Scientist: This site on bacterial small ribosomal subunit protein uS5 mixes greasy side chains with charged ones and polar backbone. How does a minibinder cover the grease while compensating the polar groups for the water they lose?

The target is: MAKHEIEERGDGLIEKMVAVNRVTKVVKGGRIMAFSALTVVGDGDGRIGMGKGKSKEVPVAVQKAMDQARRSMIKVPLKNGTIHHEVIGRHGATKVFMQPAKEGSGVKAGGPMRLVFDAMGIHNISAKVHGSTNPYNIVRATLDGLSKLHTPADIAAKRGLTVEDILGVNHG

The starting binder, our initial working design, is: GEEEAEEAQRIIRELVRRYQERIRREDDKEARRALRQLMYRELQEILLRMGGDTIIFDFEFRN

Colleague: We can compare mutants, calling the target's residues "target" and leaving the binder's unmarked. Every structure and outcome comes from comparing computed models of the interface, not from measurement.

Scientist: Take Leu47→Phe, Leu48→Glu and Thr54→Glu. Both helix leucines touch target Phe35, Leu47's backbone hydrogen-bonds to target Arg22, and loop residue Thr54 grazes target Val20 and Asn21. Is this mutant predicted to be less sticky?

Colleague: Yes, less sticky. Phe47 meets target Val20, Arg22 and Phe35, and Glu54 hydrogen-bonds to target Asn21, but Glu48 trades target Phe35 for Met33. Charge may suit that greasy patch poorly, though the mutations aren't separated here.

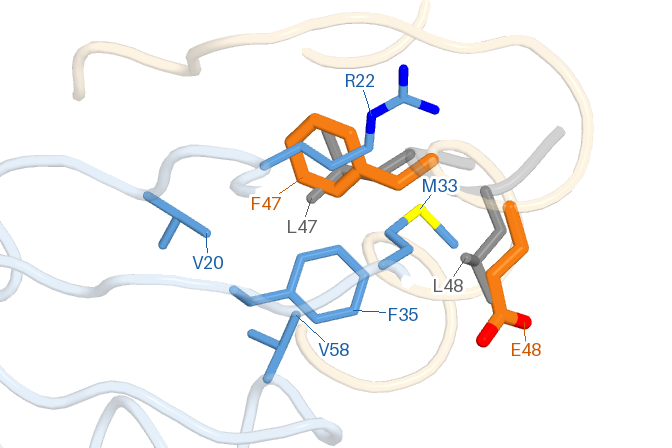
Leu47→Phe and Leu48→Glu near target Val20, Arg22, Met33 and Phe35, with old side chains gray, new ones orange and target residues blue. In every panel, a dashed line is a polar contact in that particular model; the text counts only contacts that most of the models share.

Scientist: Helix residue Arg41 only brushes target Pro59. Does Arg41→Glu make a better binder?

Colleague: No, a worse one in the prediction. Glu41 brushes the same proline, so the contacts don't explain it.

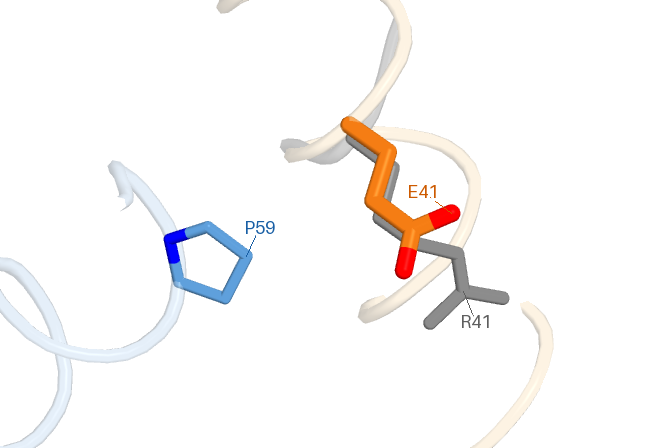
Arg41→Glu beside target Pro59.

Scientist: Consider Asp27→Ser, Ile56→Leu and Phe57→Ile, all in loops. Asp27 has no steady contact, Ile56 grazes target Val18 and Ala19, and Phe57 grazes target Met17, Val18 and Leu115. Where does this mutant land against the working design?

Colleague: Above it in the prediction, so all three are kept. Leu56 reaches target Pro135, while Ile57 settles against target Met17, Ala19 and Val20. The backbones of Ile57 and Phe59 pair with target Val18 and Met17, and Arg36 gains a salt bridge to target Glu15. Beta-branched isoleucine favors an extended backbone and may encourage that pairing, but the credit belongs to the set.

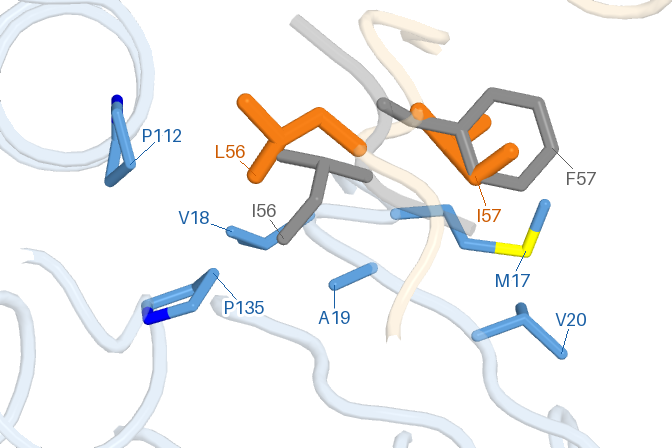
Phe57→Ile and Ile56→Leu near target Met17 through Val20 and Pro135.

Scientist: Leu47 now rests against target Val20 and Phe35. With Leu47→Phe alone, does the binder become less sticky?

Colleague: Yes, far less, by prediction. The ring touches target Val20, Arg22 and Phe35, but positions 47 and 48 lose their backbone hydrogen bonds to that arginine, and Leu48 leaves target Phe35. The larger side chain probably disturbs the helix's seating.

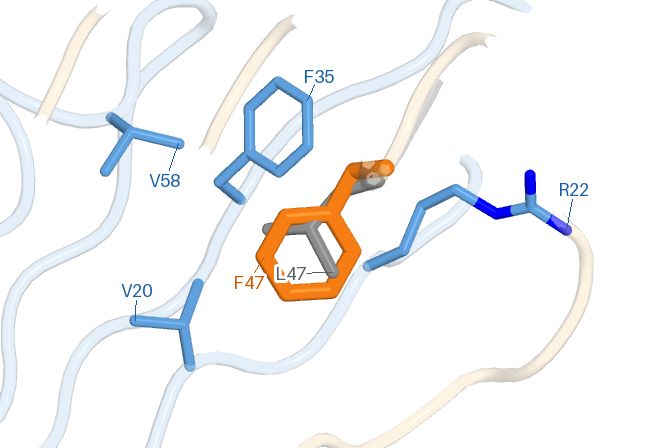
Leu47→Phe among target Val20, Arg22 and Phe35.

Scientist: On that helix, Tyr40 covers target Met17, Pro59 and Val62, Leu43 touches target Val20, and Leu48 touches target Met33 and Phe35. Do Tyr40→Ile, Leu43→Ile and Leu48→Gly improve the binder?

Colleague: No, it is predicted to be worse. Ile40 touches target Val58 and Pro59, Ile43 has no steady partner, and Gly48 keeps only its backbone bond to target Arg22. Lost hydrophobic coverage plausibly outweighs new contacts by Phe61.

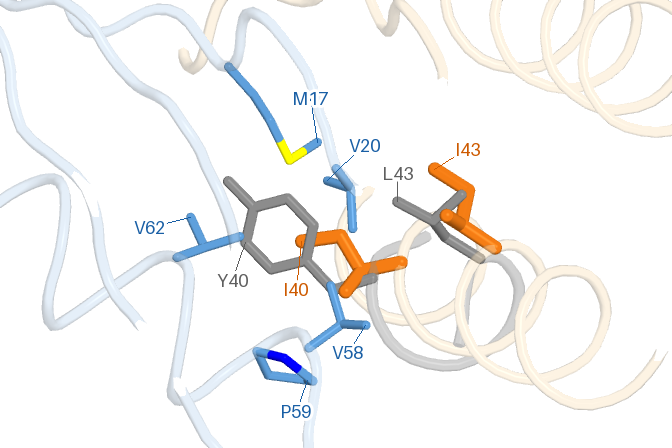
Tyr40→Ile and Leu43→Ile near target Met17, Val20, Pro59 and Val62.

Scientist: Ile57 lies along target Met17 through Val20. Where does Ile57→Met land?

Colleague: Below the working design, as modelled. The binder shifts, Met57 touches target Pro135 instead, and backbone pairing disappears at 57 and 59. A flexible, unbranched side chain may anchor this stretch less well.

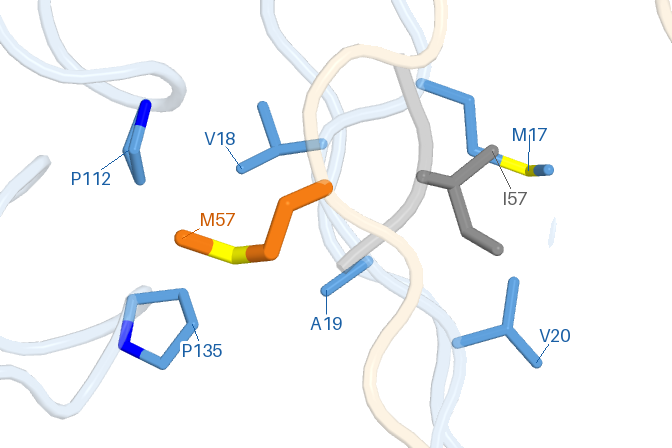
Ile57→Met with target Met17 through Val20 and Pro135.

Scientist: What about Arg33→Lys, Thr54→Met and Phe59→Tyr? Helix residue Arg33 skims target Glu8 and Gly10, Thr54 touches target Pro135, and strand residue Phe59 both touches and pairs with target Met17. Is the mutant less sticky?

Colleague: Yes, predicted stickiness falls. Lys33 has no steady contact, Met54 and Leu56 are off target Pro135, and Tyr59 touches target Met17 without the backbone bond. Any of these losses could contribute.

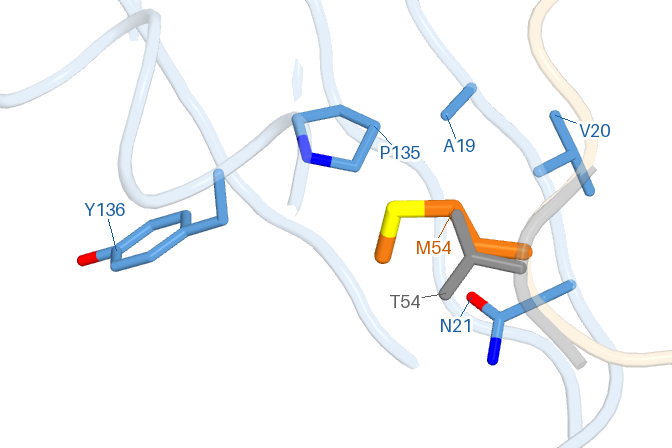
Thr54→Met near target Ala19, Val20, Asn21 and Pro135.

Scientist: Arg41 still just brushes target Pro59. Does Arg41→Glu make the present working design a better binder?

Colleague: Yes, in the prediction it does, and it is carried forward. Glu41 remains peripheral, but Gln37 gains contact with target Pro59, and Leu43 with target Met17. Since this mutation hurts the starting design, its effect seems to depend on the surrounding sequence, perhaps through how the helix sits.

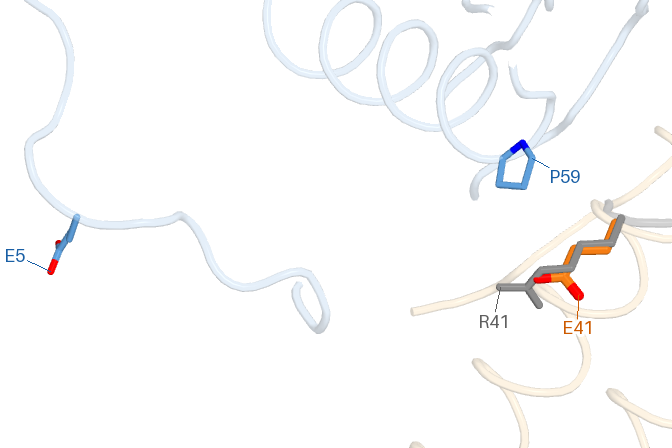
Arg41→Glu with target Glu5 and Pro59.

Scientist: Helix residue Ala31 makes no lasting target contact. Where does Ala31→Glu land?

Colleague: Far below the working design in predicted binding. Glu31 makes none either, so the contacts offer no explanation.

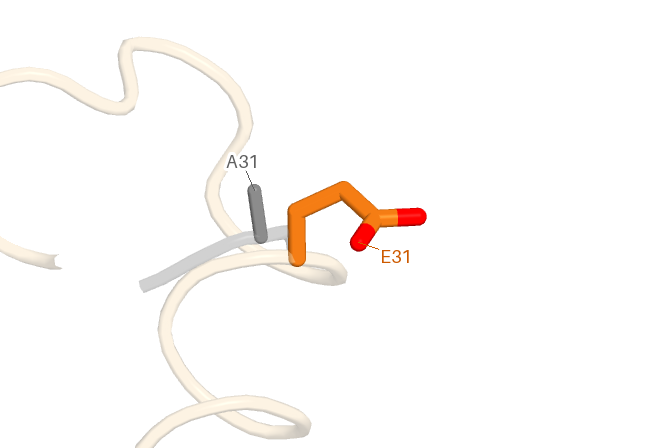
Ala31→Glu, with no target residue close enough to draw.

Scientist: Take Lys29→Arg, Glu45→Arg and Leu47→Phe. Of these helix residues, only Leu47 steadily engages the target, at Val20, Arg22 and Phe35. Does stickiness drop?

Colleague: Yes, it is predicted to. Arg29 reaches target Glu8, Arg45 stays unengaged, and Phe47 keeps leucine's partners. However, Leu43 leaves target Val20 and Leu48 loses its bond to target Arg22, possibly because the ring again unsettles its neighbors.

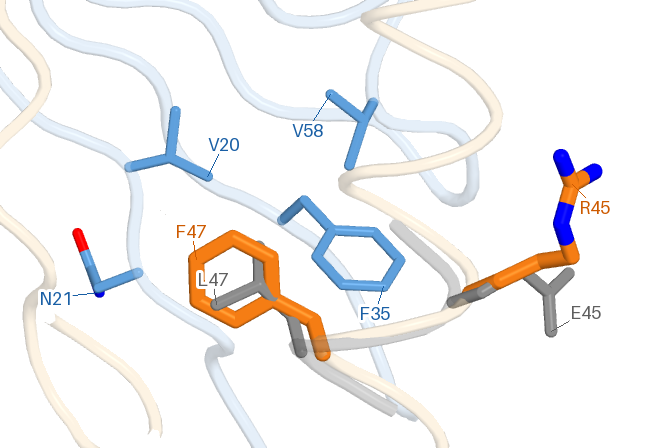
Leu47→Phe and Glu45→Arg with target Val20 and Phe35.

Scientist: Leu43 and Ile57 both touch target Met17 and Val20, while strand residue Phe61 pairs with the backbone of target Glu15. Do Leu43→Asn, Ile57→Asn and Phe61→Tyr make a better binder?

Colleague: No, a far worse one, by prediction. Its placement is too uncertain to describe contacts. Two polar amides would probably suit that greasy surface poorly, but no single mutation can be blamed.

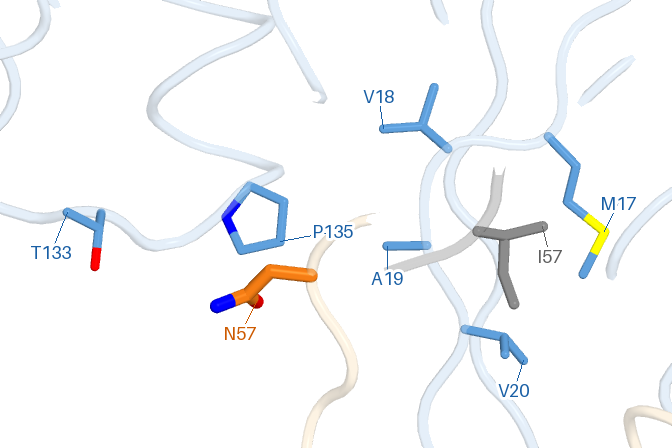
Ile57→Asn near target Met17 through Val20, with the mutant laid onto the working design's pose.

Scientist: Where does Phe61→Tyr alone land, given that backbone pairing with target Glu15?

Colleague: Far below the working design, as computed. Tyr61 touches target Glu15 without pairing, and Arg36 loses its salt bridge there. Accommodating the added hydroxyl may pull the strand out of line.

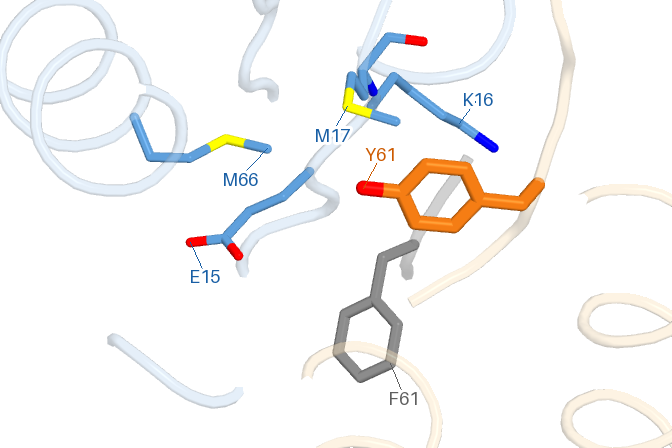
Phe61→Tyr near target Glu15, Lys16 and Met17, with the old binder laid onto the new pose.

Scientist: Ile57 contacts target Met17 through Val20 and pairs with target Val18. Is the Ile57→Tyr mutant less sticky?

Colleague: Yes, far less in the model. The binder moves, Tyr57 merely skims the target strand, and backbone pairing is lost at 55, 57 and 59. Like the original phenylalanine, this ring may be too bulky to let the backbones meet.

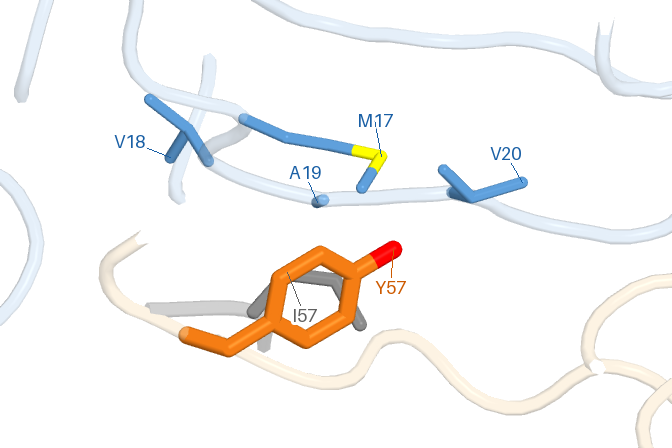
Ile57→Tyr beside target Met17 through Val20.

Scientist: Leu47 sits against target Val20 and Phe35 and bonds to target Arg22. Does Leu47→Val improve binding?

Colleague: No, predicted binding is worse. Val47 touches all three but lacks the hydrogen bond, and Leu43 leaves target Val20. Valine is shorter and less comfortable in a helix, so the position seems to need leucine's shape as well as its greasiness.

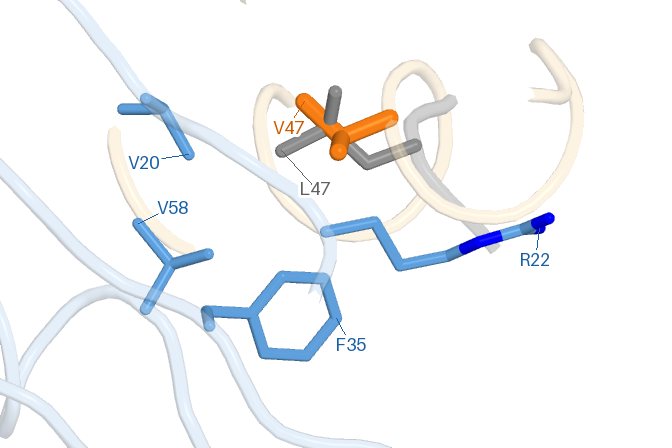
Leu47→Val among target Val20, Arg22 and Phe35.

Scientist: Strand residue Glu60 touches target Ile14 and forms a salt bridge with target Lys16. Where does Glu60→Arg land?

Colleague: Far below the working design in the prediction. Arg60 puts positive charge beside that lysine, and Phe59 loses its backbone pairing. Replacing attraction with repulsion likely loosens the strand.

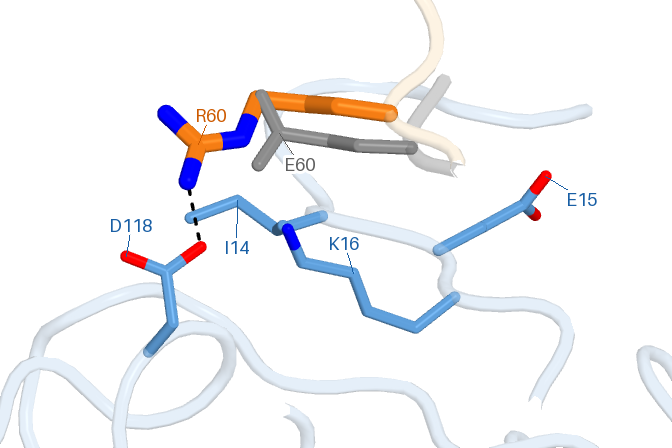
Glu60→Arg near target Ile14, Lys16 and Asp118.

Scientist: Phe59 rests against target Met17 and pairs with its backbone. Does Phe59→Met make the binder less sticky?

Colleague: Yes, far less, as modelled. Met59 keeps the hydrogen bond but loses the packing, and Gln37, Leu43 and Leu47 shed contacts too. The flat ring may help seat strand and helix together.

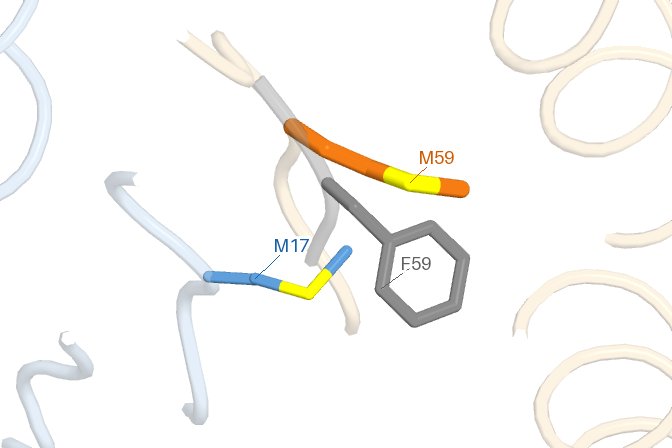
Phe59→Met beside target Met17.

Scientist: Gln37 touches target Pro59, while Ile55 and Ile57 pair with target Val20 and Val18. Do Gln37→Lys, Ile55→Val and Ile57→Tyr make a better binder?

Colleague: No, the prediction is far worse. Lys37 only grazes the proline, Val55 touches target Ala19, and Tyr57 meets target Gly111, with both pairings gone. Tyrosine could account for this, given its effect alone, though the others may contribute.

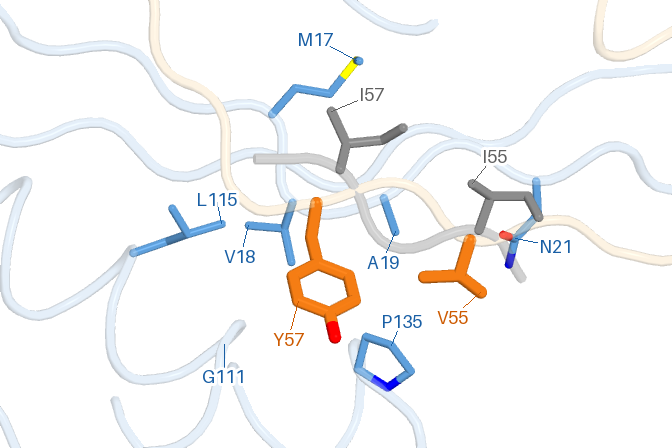
Ile57→Tyr and Ile55→Val with target Val18, Ala19 and Gly111.

Scientist: Phe59→Tyr keeps a ring at the position that touches and pairs with target Met17. Where does it land by itself?

Colleague: Far below the working design, by prediction. Tyr59 retains the packing, but backbone bonds vanish at 59 and 55, and Ile57 leaves target Ala19 and Val20. The hydroxyl may be hard to fit without displacing the strand.

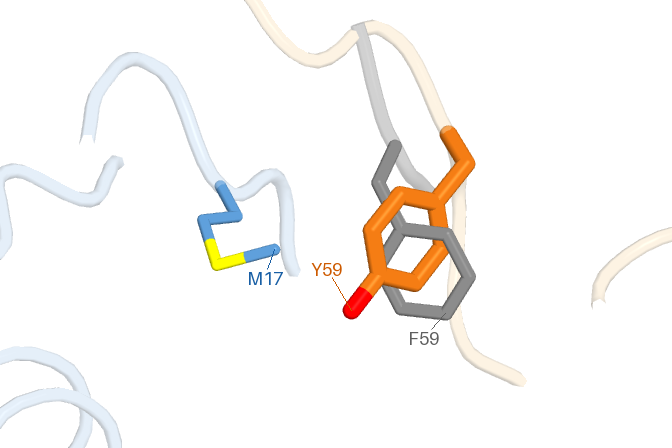
Phe59→Tyr beside target Met17.

Scientist: Glu41 makes only glancing contact with target Pro59. With Glu41→Lys, is the binder less sticky?

Colleague: Yes, predicted stickiness falls sharply. Lys41 is equally peripheral, while Gln37 loses target Pro59 and Ile57 loses target Val20. This background seems to prefer negative charge here, though no direct contact shows why.

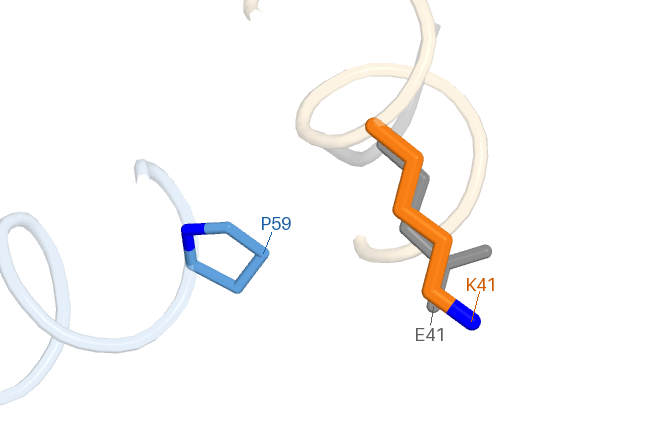
Glu41→Lys beside target Pro59.

Scientist: Which design is best overall?

Colleague: The one carrying Asp27→Ser, Arg41→Glu, Ile56→Leu and Phe57→Ile. It is predicted to bind far better than the start, with a confidently modelled interface.

Its sequence is: GEEEAEEAQRIIRELVRRYQERIRRESDKEARRALRQLMYEELQEILLRMGGDTILIDFEFRN

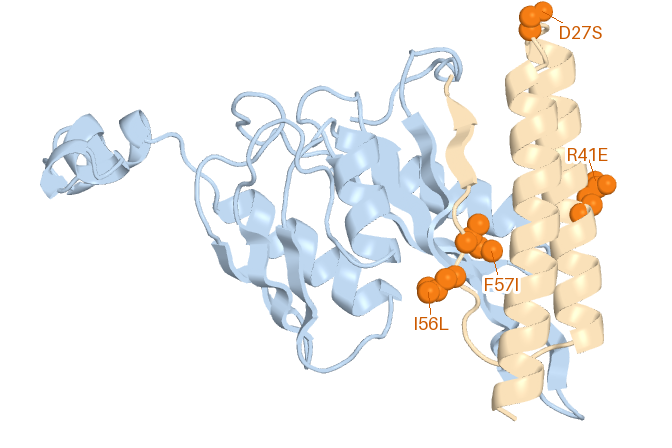
The final complex, with the target pale blue, the binder pale orange and side chains that differ from the start as orange spheres.

Scientist: So what does this target want from a binder?

Colleague: The predictions favor an extended chain paired along the target's strand, with a helix covering the adjoining hydrophobic surface. Binder positions 55, 57, 59, 61 and 63 bond backbone to backbone with target Val20, Val18, Met17, Glu15 and Leu13. Side chains appear to decide whether that pairing holds: branched isoleucine at 57, phenylalanine at 59 and 61, and glutamate at 60 facing target Lys16.

On the helix, they favor Tyr40 and leucines at 43, 47 and 48 over target Met17, Val20, Met33, Phe35 and Pro59, with Arg36 bridging to target Glu15. Glutamate at 41 helps only in the later background. They disfavor rings or methionine at 57, tyrosine or methionine at 59, tyrosine at 61, phenylalanine or valine at 47, positive charge at 60, lysine at 41 and, for reasons the contacts leave open, glutamate at 31.